Interviewer: A tyrosine on one of the target's helices meets two helices of this minibinder. The target is the Immunity MXAN-0049 protein domain-containing protein from Eubacteriales.

Its sequence, possibly a single domain, is: MKYYKLIYDYENDDDFIGSLAKETFGVDQYDVTKGELVKGWNDNISFIYNPDEGNVYSDYLSNNYGWFTVSKKFQQEMKEVVQNSVQYLPIKIINSKNNGEELNYKVANVITVIDALDLDNSVYDIFELDDEKIFSVEKYALKKNIVDGYNIFKLKDDTIPIFVSEKFKNIIDNSKMTGFRFLEVRVV

The starting binder is: SAKKFLKMLIDAINTLEFQSEKKTKEMVKIQKKYITEKQRERIIEYLKELASKNPELADLYIEELEK

The two are predicted to dock like this:
Amino acid sequence: MKYYKLIYDYENDDDFIGSLAKETFGVDQYDVTKGELVKGWNDNISFIYNPDEGNVYSDYLSNNYGWFTVSKKFQQEMKEVVQNSVQYLPIKIINSKNNGEELNYKVANVITVIDALDLDNSVYDIFELDDEKIFSVEKYALKKNIVDGYNIFKLKDDTIPIFVSEKFKNIIDNSKMTGFRFLEVRVV
Amino acid sequence: SAKKFLKMLIDAINTLEFQSEKKTKEMVKIQKKYITEKQRERIIEYLKELASKNPELADLYIEELEK
């Protein structure tokens, strides 16, 4: 089965809404990237957009925090394939022109974390900041025996990116959901 | 944290992602508040080293960090 890094489709988004964090009540951009259940979420967390810069809602909604923000259609159609791997967190999307609120979008916080990164078969760089090592993978290789049976997950020790199965991708494509791009990764 | 900020910038460059200028600037403005001047300068040095991988994105990051 093929596996993919999931990203926003920045190449086909000419009319799509791009949102900016407005009020997050002290939640940091990285608090939702740890692969951990979020506690104490404030349902009034909001993002805002300018409809003159894009007014079409996509199913993966672009935002300056890079949060995996998804439509109700995604939430409904993907229920069986994501199961317990995703915690959904309510947000408000505000139209800056009329202050209208869209309330059906949620951040899909991926909380399934697996030790699937095969560094020996990956291409990566190592950097240091304040005596801490940071690695950045240019070409991912995933362990076949570990990823088997998972459809959406994060990697232990590299929890910012989201990885998905071909089964996940096929549902997105067949449902014609918008805003998703899939970069195939090596499975070894 | 400065570590996660650097990792996010480098990851975007490594995957050759293109992002909107406005969203990128707003993200950097927010995150710049939470790093020291020494960290900012070191991050800029790394971005210059990696610029050939994605010159447009690297230049955008550097420009915003230098403001």
């Amino acid at each position: 089965m093929k596996y993919y890094k999931l990203i926003y489709d920045y190449e086909n988004d000419d009319d799509f809404i791009g949102s900016l964090a407005k009020e997050t009540f002290g939640v940091d951009q990285y608090d939702v990237t740890k692969g951990e259940l979020v506690k104490g979420w404030n349902d009034n967390i909001s993002f805002i957009y300018n409809p003159d810069e894009g007014n079409v809602y996509s199913d993966y909604l672009s935002n300056n925090y890079g949060w995996f923000t998804v439509s109700k259609k995604f939430q409904q159609e993907m229920k069986e394939v994501v199961q317990n791997s995703v915690q959904y967190l309510p947000i408000k999307i505000i139209n800056s022109k009329n202050n209208g609120e869209e309330l059906n979008y949620k951040v899909a916080n991926v909380i399934t974390v697996i030790d699937a990164l095969d560094l020996d078969n990956s291409v990566y760089d190592i950097f240091e900041l304040d005596d801490e090592k940071i690695f950045s993978v240019e070409k991912y290789a995933l362990k076949k025996n570990i990823v088997d049976g998972y459809n959406i997950f994060k990697l232990k020790d590299d929890t910012i990116p989201i990885f998905v199965s071909e089964k996940f991708k096929n549902i997105i494509d067949n449902s014609k959901m918008t805003g998703f791009r899939f970069l195939e990764v090596r499975v070894v | 944290s400065a570590k996660k900020f650097l990792k996010m910038l480098i990851d975007a460059i490594n995957t050759l992602e293109f992002q909107s200028e406005k969203k990128t600037k707003e993200m950097v403005k927010i995150q710049k508040k939470y790093i020291t001047e020494k960290q900012r300068e070191r991050i800029i040095e790394y971005l210059k080293e990696l610029a050939s991988k994605n010159p447009e994105l690297a230049d955008l990051y550097i420009e915003e960090l230098e403001k």

What are the comparisons based on?

Designer: Every structure and every effect on binding comes from a computational prediction, and none is measured.

Interviewer: Would A2F/K3R/E26Y be worth keeping for binding?

Designer: No, predicted binding declines sharply. In the starting binder, A2 grazes target L129, K3 lies against I134 and forms a salt bridge with E132, and E26 rests on L20. The mutant has no reliable placement on the target, so its contacts cannot tell us which mutation is responsible.

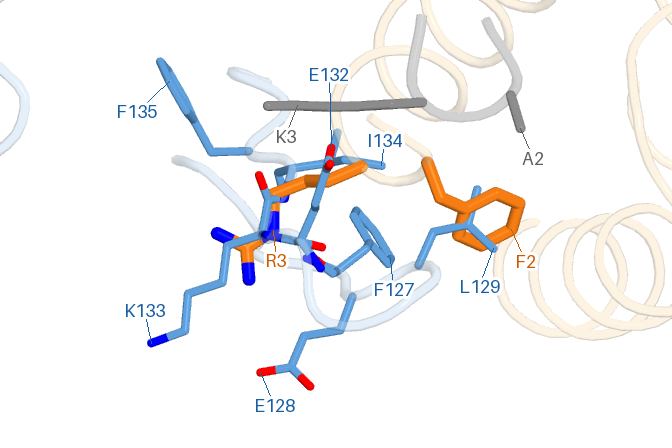
A2F and K3R laid onto the starting pose near target L129, E132 and I134, with old side chains gray, new ones orange and target residues blue. In every panel, a dashed line is a polar contact in that particular model; the text goes by what most predictions agree on, which may be fewer bonds.

Interviewer: Suppose I claim Q31F/Q39K/R42H is a better binder than the start. Do you agree?

Designer: I disagree; it is predicted to bind far worse. Binder Q31 originally hydrogen-bonds to target Q29 and touches Y30, while Q39 and R42 sit against target L129, with Q39 also bonding to D130. This mutant cannot be placed with confidence either. Disrupting polar contacts on two helices at once may be the cause.

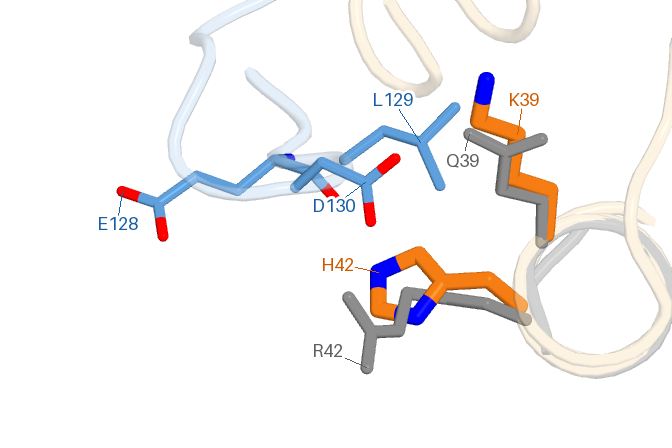
Q39K and R42H laid onto the starting pose beside target E128, L129 and D130.

Interviewer: If we introduce K22L, should we expect improvement?

Designer: No, expect no meaningful change. K22, on binder helix 2, forms a salt bridge with target E53, whereas leucine only brushes E53 and L20. The bridge from binder E17 to target K5 also goes, so neither pairing seems essential. The start remains the current lead.

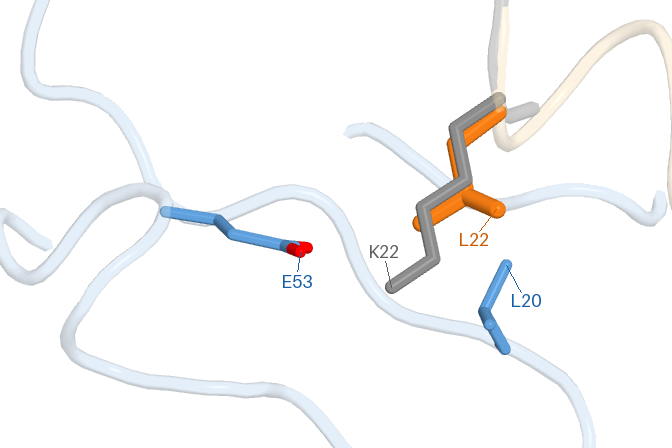
K22L beside target L20 and E53.

Interviewer: Is K4E an improvement over the current lead?

Designer: Yes, a predicted improvement, and it is carried forward. Both side chains lie against target Y30 from binder helix 1. The glutamate also comes near target D28, a like charge that would normally repel it, so these contacts do not explain the gain.

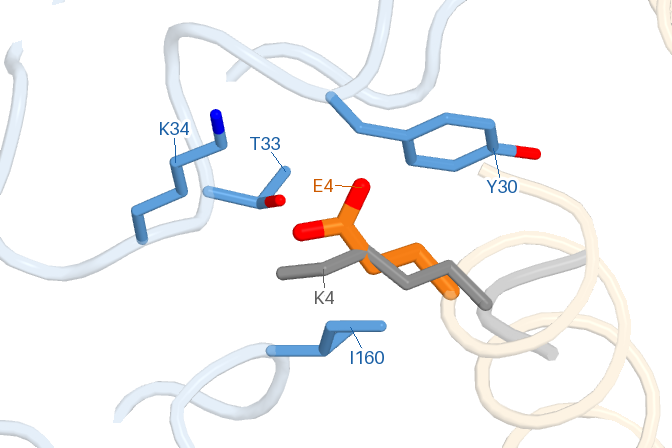
K4E with target Y30, T33, K34 and I160.

Interviewer: Up, down or flat: how does E17S affect binding?

Designer: Flat in the prediction, so E17 stays. This glutamate in the binder's loop rests against target I7 and Y10. The shorter serine hardly reaches Y10, and binder I10 loses touch with target S136. Those contacts appear to contribute little here.

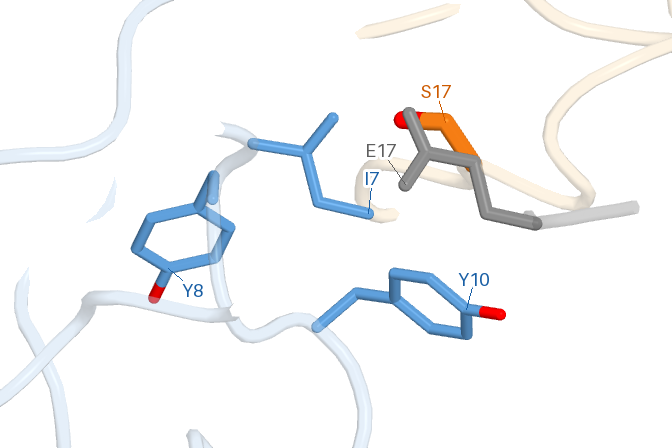
E17S near target I7, Y8 and Y10.

Interviewer: If M8T were adopted, would it be worth keeping?

Designer: Yes, modelled binding improves, and it joins the current lead. The methionine on helix 1 spreads across target Q29, Y30 and I160. Threonine touches only Y30 but adds a hydrogen bond to it. Binder E4 also trades its proximity to target D28 for a salt bridge with K34. A small hydroxyl-bearing side chain may let this stretch of helix sit more favorably.

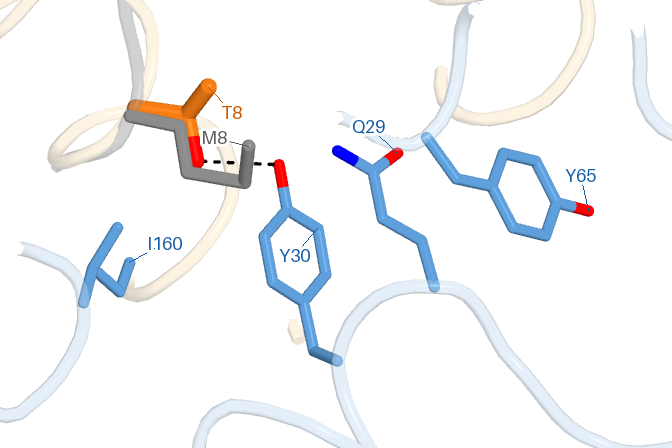
M8T among target Q29, Y30, Y65 and I160.

Interviewer: My claim is that E17W/F18M beats the current lead. Agree or disagree?

Designer: Disagree; its computed binding is worse. Tryptophan lies against target Y10 as the glutamate does, and methionine meets Y10 more fully than the phenylalanine. Elsewhere, binder D11 gains a salt bridge to target K5 and escapes D158, but binder E4 loses its bridge to K34. These mixed changes give no clear cause.

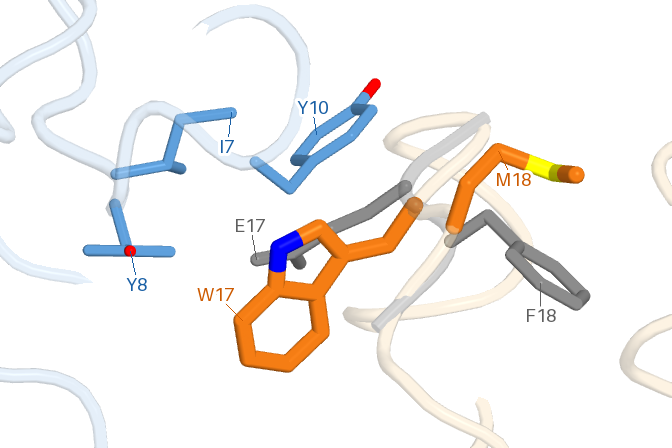
E17W/F18M beside target I7, Y8 and Y10.

Interviewer: Should we expect E4K to improve the binder?

Designer: No, expect a decline. The restored lysine touches target Y30 and I160 but cannot form the salt bridge with K34, and binder F5 comes away from Y30. Glutamate ranks above lysine both with and without M8T, plausibly because a negative charge suits the neighborhood of target K34. E4 stays.

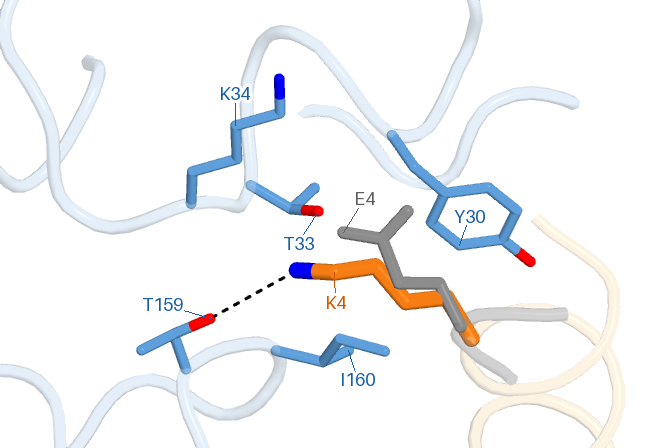
E4K with target Y30, K34 and I160.

Interviewer: Does Y46I improve on the current lead?

Designer: Yes, it is predicted to, and it is kept. The tyrosine on helix 3 contacts target F127 and E128 and hydrogen-bonds to the E128 backbone. Isoleucine retains the hydrophobic contact with F127, while binder R42 takes over the backbone bond. On helix 1, D11 gains contact with target I160 and a salt bridge to K5, as binder K7 lets go of F135, D158 and I160. The benefit may come from this wider resettling.

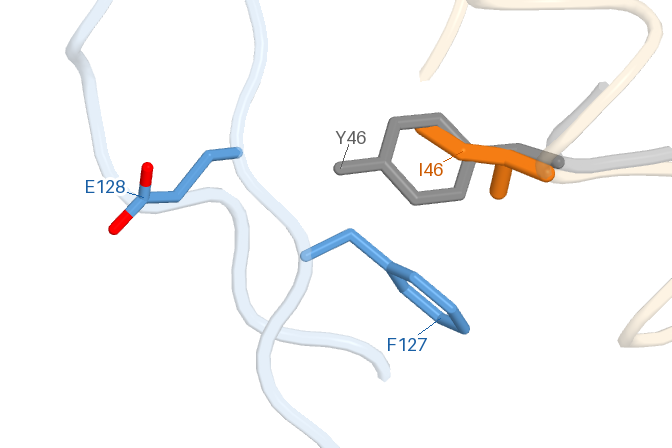
Y46I beside target F127 and E128.

Interviewer: Up, down or flat for T15S/K23Q?

Designer: Up, by the prediction, and both mutations are carried forward. Binder T15 merely touches target K5, while serine hydrogen-bonds to it. On helix 2, K23 bonds to target S62 and lies along N63 and N64. Glutamine keeps those contacts, reaches G18 and L20, and adds hydrogen bonds to the backbones of S19 and S62. An amide can both donate and accept hydrogen bonds, which probably suits these loops, but neither mutation can take sole credit.

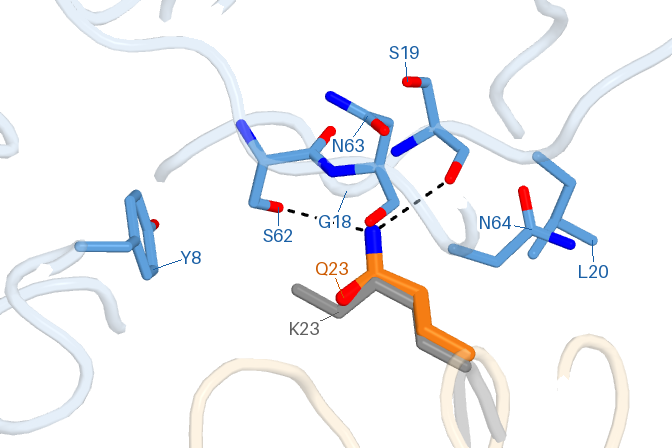
K23Q among target G18, S19, L20, S62, N63 and N64.

Interviewer: Would R42L be worth adopting?

Designer: No, predicted binding falls steeply. The arginine bonds to the backbone of target E128 and leans on L129, whereas leucine makes no lasting contact. The binder shifts, its T8 loses its packing against target Y30, and its E4 and D11 lose their salt bridges. I infer that a long, positively charged side chain here helps hold the whole binder in position.

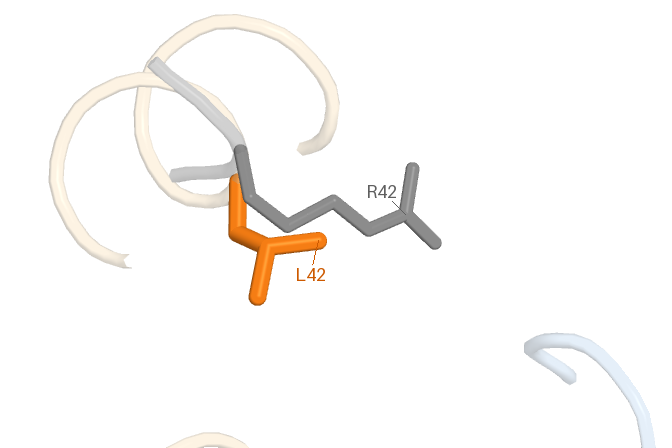
R42L with the old binder laid onto the new pose and no target residue near enough to draw.

Interviewer: I claim L16K/F18Q/R42K is a better binder than the current lead. Agreed?

Designer: Agreed, it is modelled to bind better and becomes the current lead. In the binder's loop, position 16 gives up a faint contact with target Y10, while position 18 goes from no stable contact to grazing Y10 and E11. K42 still leans on target L129 but lacks the E128 backbone bond. That bond thus looks dispensable, and positive charge near this acidic stretch may matter more. The contacts do not show where the gain comes from.

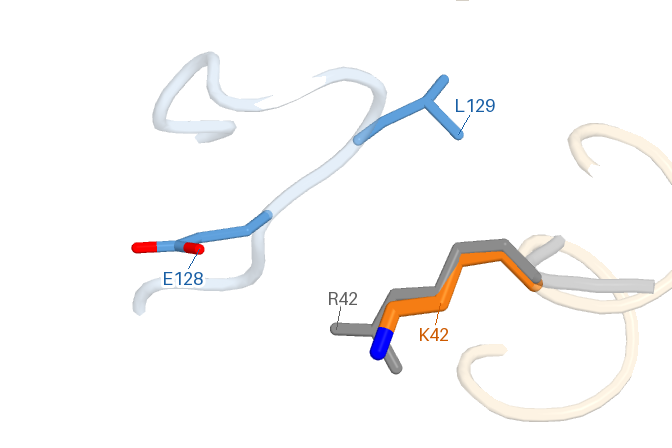
R42K beside target E128 and L129.

Interviewer: If we introduce K3R alone, should the binder improve?

Designer: No, expect much the same binding, so K3 stays. Arginine keeps the lysine's contact with target I134 but loses the salt bridge to E132, while binder Q18 settles against target E11. Either that bridge matters little or the changes offset each other.

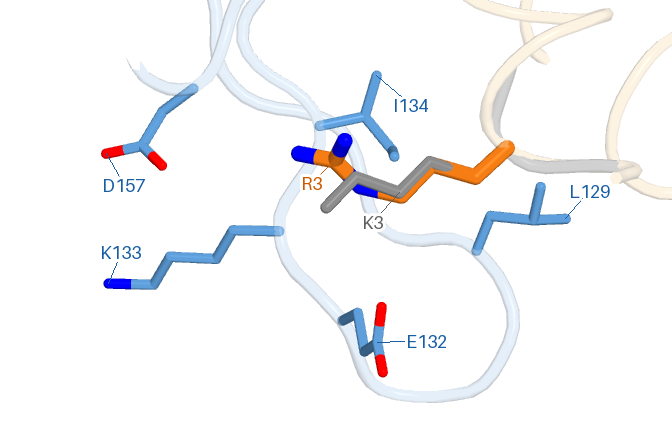
K3R near target L129, E132, I134 and D157.

Interviewer: Is F5W an improvement?

Designer: No, it is a predicted step backward. Both rings lie against target Y30, but with tryptophan present, binder Q31 loses its own contact with that tyrosine. Binder K3 gains some contact with target E132. The larger ring may disturb how helices 1 and 2 share Y30.

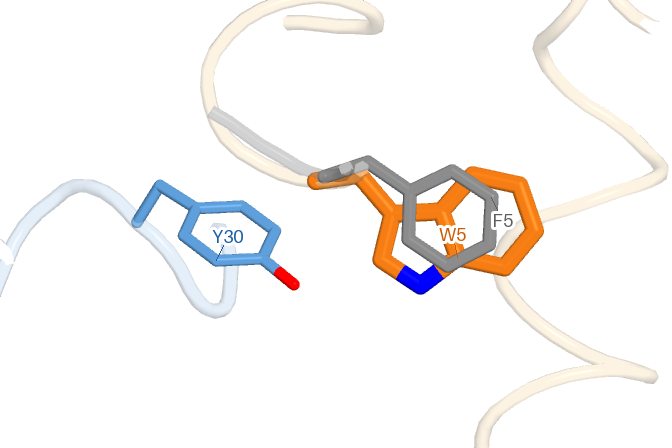
F5W beside target Y30.

Interviewer: And A2F by itself: up, down or flat?

Designer: Down, as computed. Phenylalanine sits against target L129, which alanine scarcely reaches. Further along helix 1, however, D11 loses its salt bridge to target K5 and, while gaining a hydrogen bond to S136, approaches the like charge of D158. Binder N14 also loses its hold on target V137. Bulk at the helix tip seems to gain a local contact at the expense of better ones.

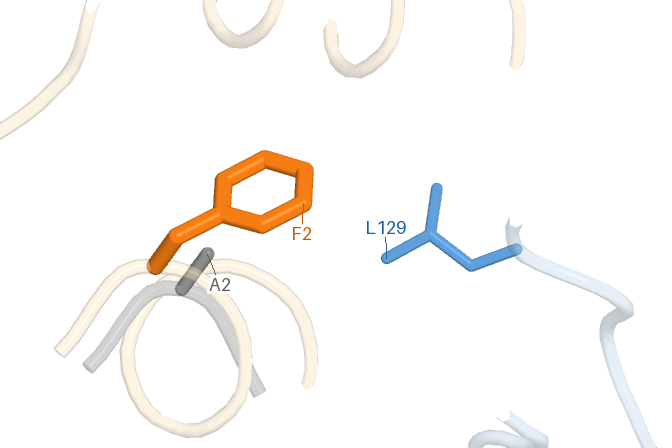
A2F beside target L129.

Interviewer: Would F5L be worth keeping?

Designer: Not especially; predicted binding barely changes. Leucine only skims target Y30, where phenylalanine makes fuller contact, and binder Q39 slips off target L129. Taken with F5W, this suggests that position 5 tolerates a smaller hydrophobic side chain more readily than a larger one. F5 stays.

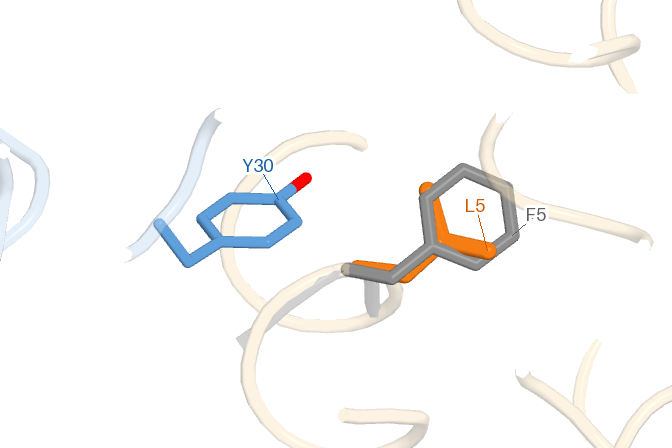
F5L beside target Y30.

Interviewer: Say I claim F5L/Q23E binds better than the current lead. Agree or disagree?

Designer: Disagree; the prediction is about equal, so it is not adopted. Leucine again skims target Y30. Glutamate keeps the glutamine's hydrogen bond to the target S62 side chain, but bonds to the backbone of N63 in place of S19 and S62. Binder Q18 gains contacts with target Y10 and E11, while binder Q19, I30 and Q39 lose packing. These exchanges may roughly cancel.

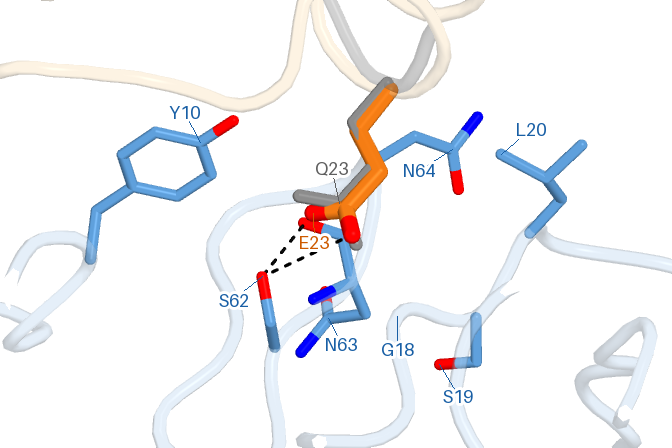
Q23E among target G18, S19, L20, S62, N63 and N64.

Interviewer: Which design ranks highest overall?

Designer: The one carrying K4E/M8T/T15S/L16K/F18Q/K23Q/R42K/Y46I. It is predicted to bind far better than the start, with a confidently modelled interface.

Its sequence is: SAKEFLKTLIDAINSKEQQSEKQTKEMVKIQKKYITEKQREKIIEILKELASKNPELADLYIEELEK

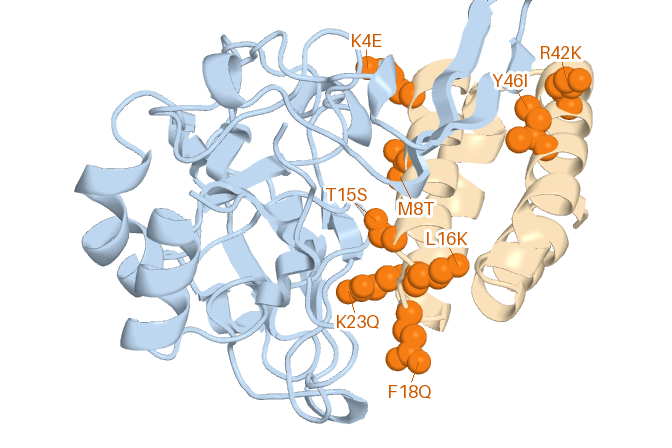
The whole final complex, with the target pale blue, the binder pale orange and side chains that differ from the start as orange spheres.

Interviewer: What does this target want from a binder?

Designer: The predictions favor surrounding target Y30 with modestly sized side chains. On the binder, that means threonine at 8 to hydrogen-bond to it, glutamate at 4 to pair with nearby K34, and phenylalanine or leucine at 5, with Q31 alongside. Further along helix 1, the best design uses D11 and S15 to engage target K5, and N14 to bond to S136 and V137.

On helix 2, glutamine or glutamate at 23 can hydrogen-bond to the target loop around S62. On helix 3, the predictions favor isoleucine over tyrosine at 46, against target F127, and lysine or arginine at 42, beside L129. The salt bridges from binder positions 3 and 22 appear optional.

They disfavor leucine at 42 strongly, as they do the combinations A2F/K3R/E26Y and Q31F/Q39K/R42H. They also count against lysine at 4 and against added aromatic bulk, whether phenylalanine at 2, tryptophan at 5, or tryptophan at 17 together with methionine at 18.